Interviewer: What surface does this 63-residue minibinder cover on the antibiotic biosynthesis monooxygenase from Pseudaminobacter soli?

Target: MQAQPDSRSVYRIDKFIVPPPARDEFMAKVLETHEWLWTMEGCLQNLVLEQVSGTGRYNVVTVVEWADAASLEKATAAMLHKRERDGFDPREMLARLGIVADLANYGTCAMTGHSPGP

Starting binder: DDDDDFFPFLFILGLLLALAAITPPGSPRMERVKRLIREFMERYPDYFRDDDFGDEFRRYLEQ

Predicted structure:
């Protein structure tokens, strides 16, 4: 039938360039949102990371791991239906605070670590 | 103290993009994903008026 895993994690990784004056306000909002994410079924990993060294441009990175497409769909619907304000425009907040955001989702690449030689 | 929905919006945006990208066209899940996309865009119409993500979502809705 099939010999491969049926579920593959989807990683949501958001990267931000956060100016120092915006750091406290931004981090408070991020932590609040990520604390709520722990209540969602299928949230396997939930990290809010701040750069401690290096020359990378993104000083805040968040990582959320979702167990599979079904969990991702459920979380999306729940978050959408939890919605609290209409008319809010997140782009205006990012521009006002001078924050650059780079948002992407990642899937795990298939690796070849199988190789059971005869 | 929670008069700002900034991060839930960004999370929903990314989750919907991921769902649409990994869901087979014409599948039952894609039909559910399309409904979520439509609902999301209707809540934030000004955001998606001139936005590349809005264009991508509209392409999914039309398939």
């Amino acid at each position: 039938m099939q010999a491969q895993p049926d579920s593959r994690s989807v990683y949501r990784i958001d990267k931000f360039i956060v100016p120092p004056p915006a750091r406290d306000e931004f981090m408070a909002k991020v932590l609040e949102t990520h604390e709520w994410l722990w209540t969602m079924e299928g949230c396997l990993q939930n990290l809010v990371l701040e750069q401690v060294s290096g020359t990378g441009r993104y000083n805040v990175v968040t990582v959320v791991e979702w167990a599979d497409a079904a969990s991702l769909e459920k979380a999306t619907a729940a978050m959408l239906h939890k919605r609290e304000r209409d008319g809010f425009d997140p782009r205006e907040m990012l521009a006002r605070l001078g924050i650059v955001a780079d948002l992407a989702n990642y899937g795990t690449c298939a690796m070849t670590g199988h190789s059971p030689g005869p | 103290d929670d008069d700002d929905d900034f991060f839930p919006f960004l999370f929903i945006l990314g989750l919907l993009l991921a769902l649409a990208a990994i869901t087979p066209p014409g599948s039952p899940r894609m039909e559910r994903v399309k409904r979520l996309i439509r609902e999301f865009m209707e809540r934030y119409p000004d955001y998606f008026r001139d936005d590349d993500f809005g264009d991508e979502f509209r392409r999914y809705l039309e398939q």

Designer: Its first helix lies between target helices and against strand residues, meeting nonpolar side chains such as F26, M79 and L94. Its second helix covers the target from around E73 to L80. Every structure here is modeled, so every binding effect is a prediction.

Interviewer: The first trial changes F to M at position 7 and D to Y at 51. True or false: affinity rises.

Designer: False; predicted affinity falls. The binder's F7 sits against target F16, F26, K29, V30 and T33, and methionine loses the aromatic neighbors. Y51, in a loop, newly touches target R91. I suspect the missing ring, though neither substitution is isolated.

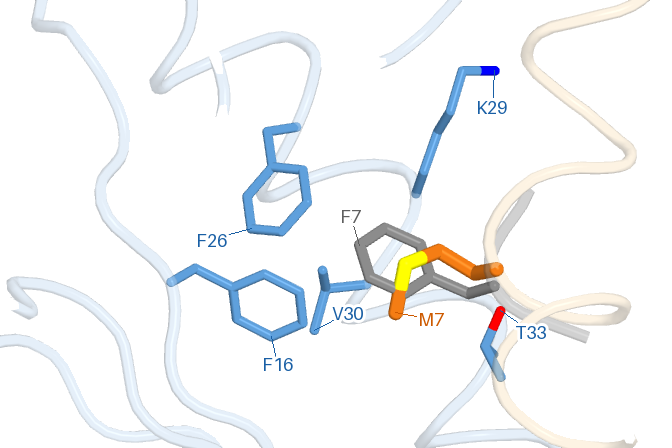
F to M at position 7 near target F16, F26 and V30, with the old side chain gray, the new one orange and target residues blue. Throughout, dashed lines are the polar contacts of just the one model drawn; the text follows the consensus of the predictions, so the two can differ.

Interviewer: Does the starting design bind worse with F to M at 7, R to E at 32 and R to A at 43?

Designer: Yes, it is predicted to, and the model cannot place it reliably. Besides F7's ring, it gives up R32's salt bridge to target E73 and R43's hydrogen bond to the target's L80 backbone. Any of these losses could matter.

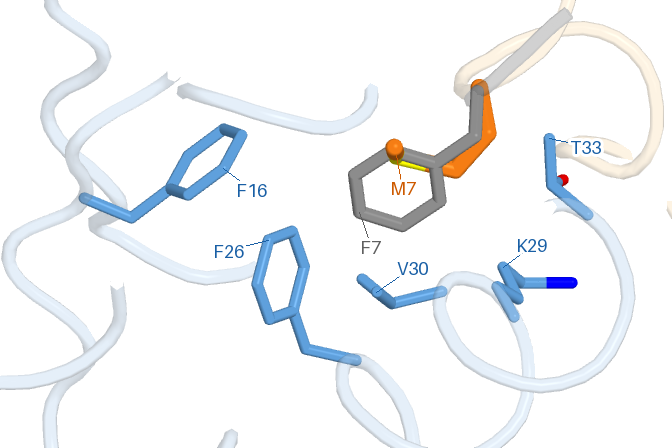
F to M at position 7, with target F16, F26 and T33.

Interviewer: D to L at 3, D to E at 5 and P to D at 8: gain, loss or wash?

Designer: A predicted gain, making this the working design. All three lie in the first helix. D3 only grazes target K29, whereas L3 rests on E25 and K29. E5 keeps target F88 and trades R85 for R83, though it nears the like-charged D86. P8 touches target M79, while D8 forms salt bridges with K82 and R83. Removing proline may also steady the helix, but the credit is shared.

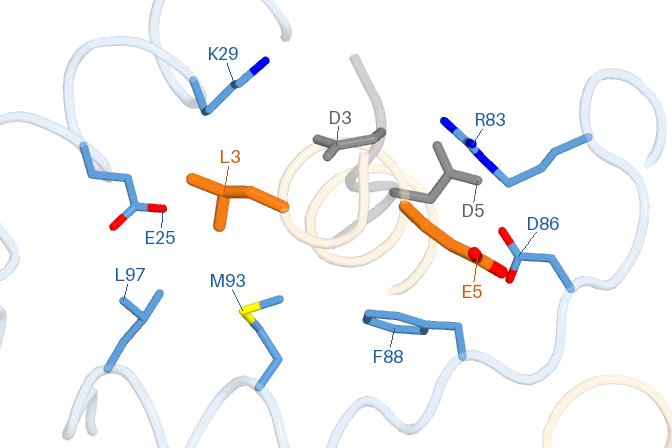
D to L at 3 and D to E at 5, with target E25, K29, R83 and F88.

Interviewer: Is E back to D at position 5 likely to strengthen binding?

Designer: No, it is predicted to be neutral, so E5 stays. Aspartate keeps target F88 and swaps the R83 contact for a salt bridge with R85. Either acid seems to suit this arginine-rich loop.

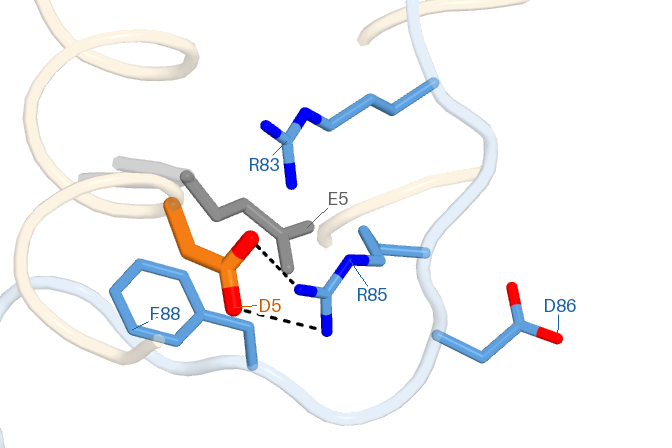
E to D at position 5, with target R83, R85 and F88.

Interviewer: Is the working design improved by F to Y at 9 and L to M at 19?

Designer: It appears not; predicted binding is far worse. Y9 touches target P90 just as F9 does. M19 keeps target L72 and E73 but exchanges A69 for T76. Such modest shifts don't explain so large a drop.

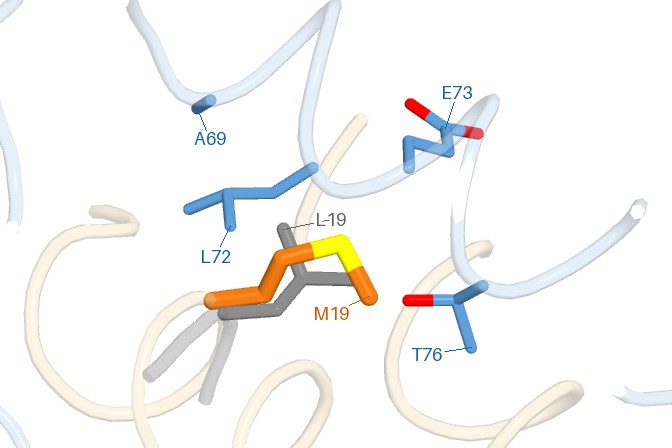
L to M at position 19, with target A69, L72, E73 and T76.

Interviewer: True or false: E to I at 5, F to Y at 11 and L to F at 16 would boost affinity.

Designer: False; predicted affinity stays level, so none is kept. I5 still meets target F88. Y11 leaves target T33 and H34 but hydrogen-bonds to R12 and W66, and F16 touches target T76 as leucine does. The new bonds bring no net benefit in this combination.

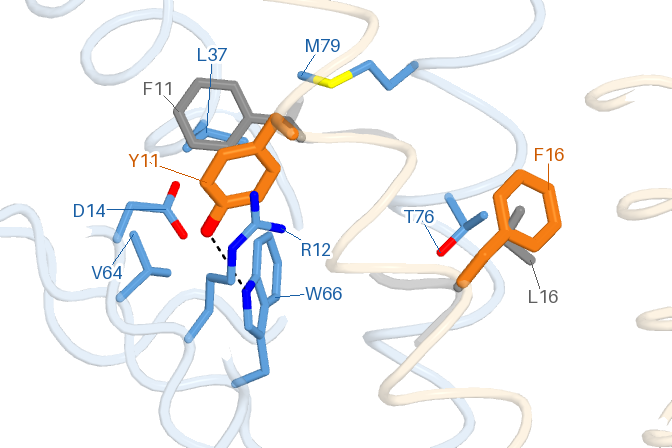
F to Y at 11 and L to F at 16, with target R12, W66 and T76.

Interviewer: Is a variant with Y to W at 47 going to bind worse?

Designer: No, about equally in the prediction, and Y47 stays. In the third helix, both rings lie on target P90 and R91, with a backbone hydrogen bond to R91. Tryptophan also reaches L94, to no evident advantage.

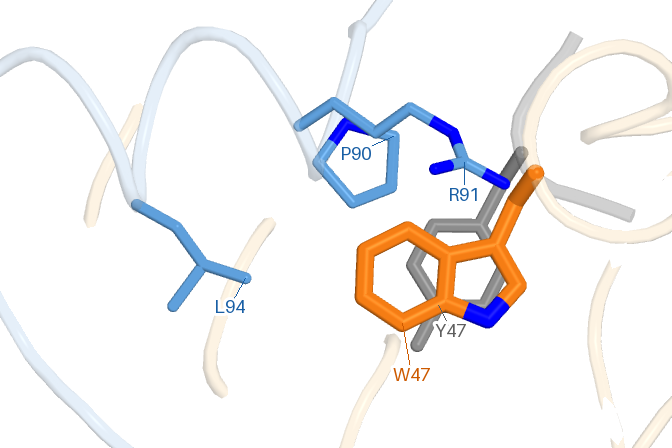
Y to W at position 47, with target P90, R91 and L94.

Interviewer: Quick check on L to N at 15: gain, loss or wash?

Designer: A computed gain, and it joins the working design. Leucine lies against target W66, A75, T76 and M79. Asparagine instead hydrogen-bonds to R12 and T76 while touching L72. Its amide can both donate and accept hydrogen bonds, so it probably satisfies polar groups that leucine cannot.

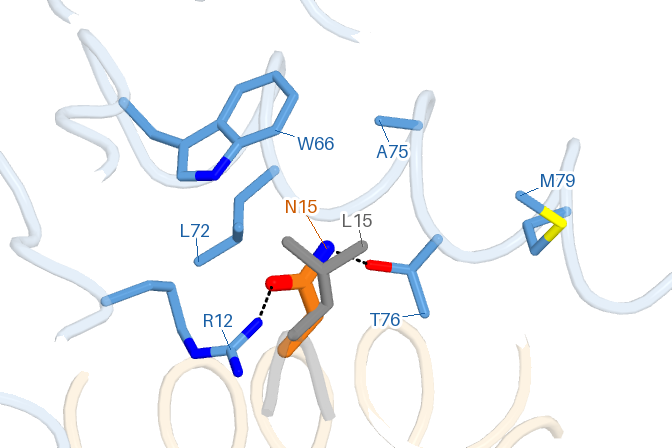
L to N at position 15, with target R12, L72 and T76.

Interviewer: Is L to F at 13 likely to strengthen binding?

Designer: No, the prediction is neutral, and L13 stays. Both side chains touch only target L103, so the larger ring apparently finds nothing more to cover.

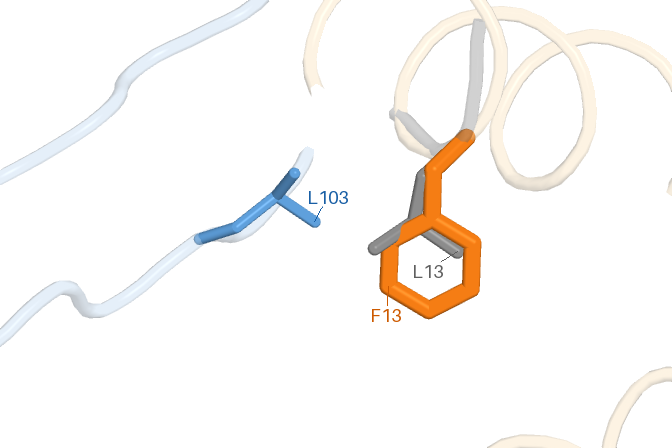
L to F at position 13, with target L103.

Interviewer: Do D to E at 8, I to T at 12 and L to F at 13 improve the binder?

Designer: It appears not; predicted binding holds steady, and the working design stands. E8 keeps the salt bridge to target R83 and adds K82. T12 keeps target L80 but loses M79, and F13 again meets L103. The effects may be small or may cancel.

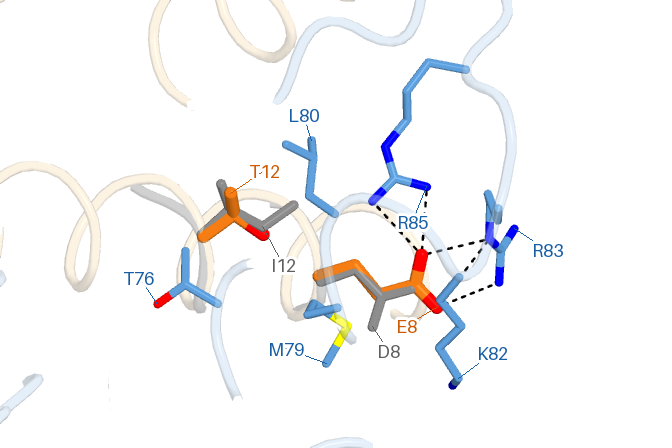
D to E at 8 and I to T at 12, with target M79, L80, K82 and R83.

Interviewer: True or false: D to V at 1, L to F at 3 and L to A at 19 would raise affinity.

Designer: False; computed affinity drops. V1 removes a like charge near target E25, and F3 adds I99 to leucine's contacts. However, L19 sits against target A69, L72 and E73, while alanine only brushes L72. N15 also switches a hydrogen bond from target T76 to W66. Lost packing at 19 is a plausible cause, though not isolated.

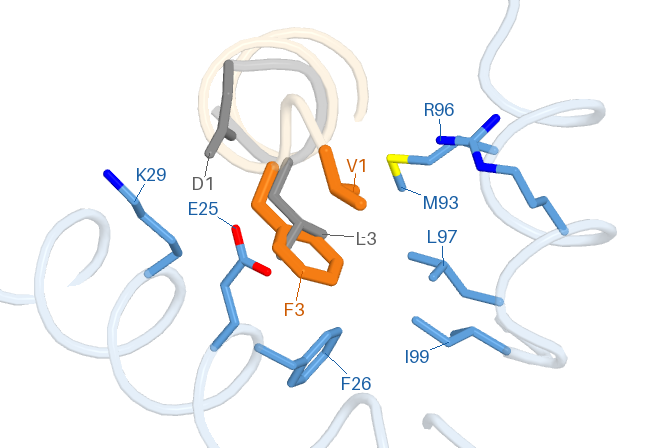
D to V at 1 and L to F at 3, with target E25, M93 and I99.

Interviewer: Is G to Y at 14 going to make binding worse?

Designer: Yes, worse in the model. The backbone hydrogen bond to target N105 survives, and tyrosine adds R12 and L103. But the binder's F6 loses target F16, and F7 loses T33, suggesting that the bulk nudges the helix out of place.

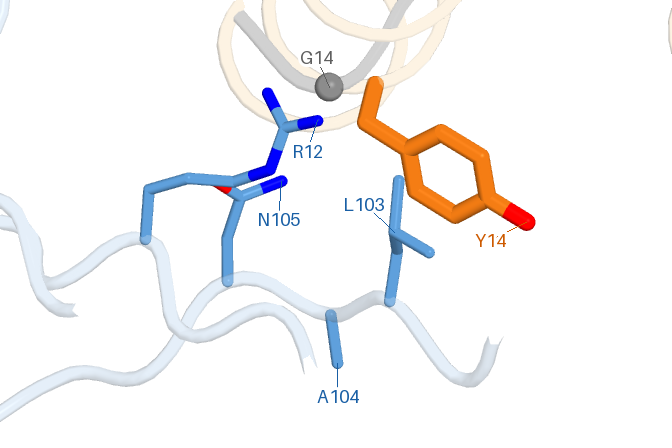
G to Y at position 14, with target R12, L103 and N105.

Interviewer: E to L at 39: gain, loss or wash?

Designer: A predicted wash, so E39 remains. Leucine in the second helix keeps the contact with target L80 but cannot hydrogen-bond to H81. That bond seems dispensable, or new contacts elsewhere compensate.

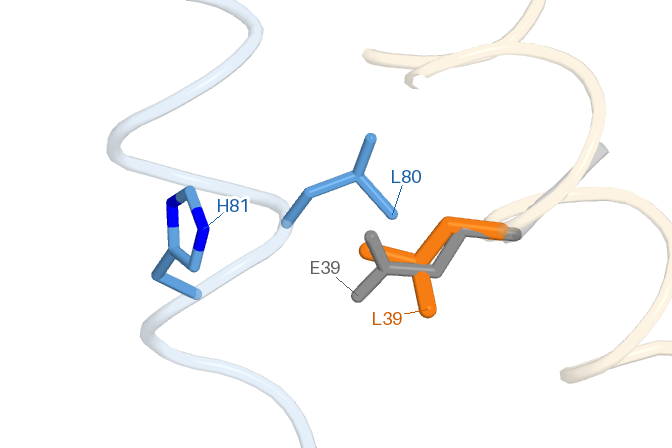
E to L at position 39, with target L80 and H81.

Interviewer: Are F to N at 11 and L to F at 16 likely to strengthen binding?

Designer: Yes, the prediction improves, and both enter the working design. F11 touches target W36, L37, W66, A75 and M79, yet N11 keeps only M79. The binder's F16 extends from target T76 onto L80, and its R29 gains a salt bridge with target D6. A smaller residue at 11 may let the helix settle differently. F16 also appears in an earlier neutral combination, so neither earns the credit alone.

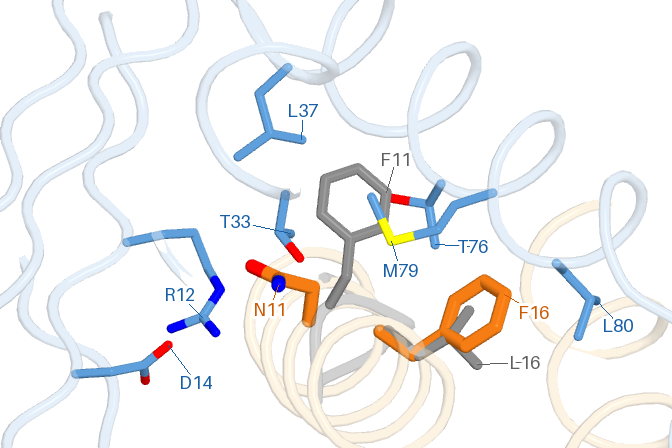
F to N at 11 and L to F at 16, with target L37, T76, M79 and L80.

Interviewer: Is this binder improved by E to D at 5 and I to V at 37?

Designer: It appears not; modeled binding worsens. D5 moves the salt bridge from target R85 to R83, and neither residue at 37 steadily touches the target. Since D5 alone is neutral on an earlier design, the cause could be its new context or valine's effect on the binder's own fold.

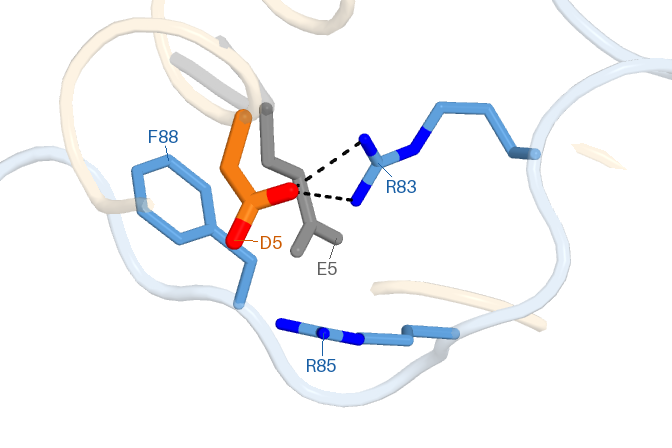
E to D at position 5, with target R83, R85 and F88.

Interviewer: True or false: F to L at 7 and L to D at 19 would boost affinity.

Designer: False; predicted affinity falls sharply, and no dependable binding arrangement emerges. This removes the ring lying against target F26 and V30, and puts an acid where leucine meets target L72 and E73. Lost packing and charge repulsion are both plausible.

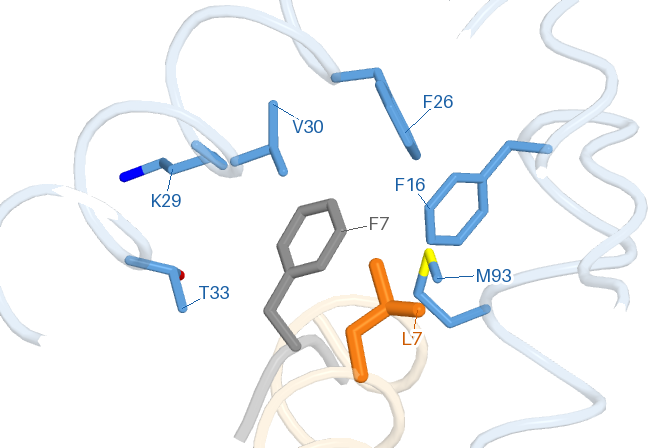
F to L at position 7, overlaid on the earlier design's pose, with target F26, V30 and T33.

Interviewer: Which design comes out best overall?

Designer: The one carrying L3, E5, D8, N11, N15 and F16. It is predicted to bind far better than the start, with a confidently modeled interface.

Final binder: DDLDEFFDFLNILGNFLALAAITPPGSPRMERVKRLIREFMERYPDYFRDDDFGDEFRRYLEQ

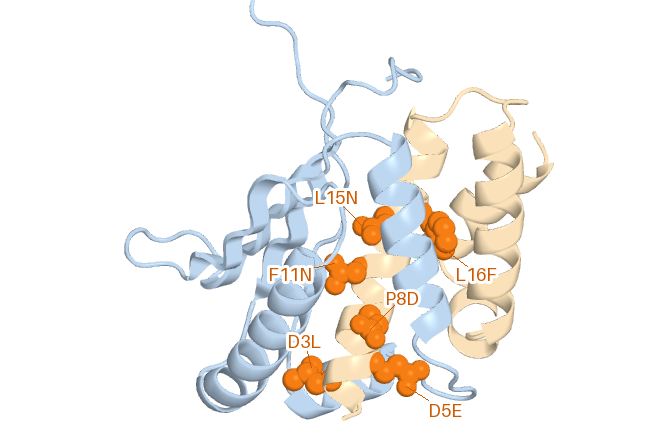
The whole final complex, with the target pale blue, the binder pale orange and side chains that differ from the start as orange spheres.

Interviewer: So what does this target want from a binder?

Designer: The predictions favor a first helix with nonpolar anchors: L3 near target M93 and L97, F6 on L94, F7 on F26 and V30, F9 on P90, and L19 on A69 and L72. Acids at 5 and 8 suit target K82, R83 and R85. Midway along, they favor glycine at 14 and asparagine at 15 for target R12 and T76, plus N11 paired with F16. From the second helix, R29 and R32 pair with target E73, and R43 bonds to the target's backbone.

Extra bulk at 13 or 47 brings no predicted benefit. The models argue against a large ring at 14 and against replacing F7 or L19: every variant changing either fares worse, though always alongside other substitutions.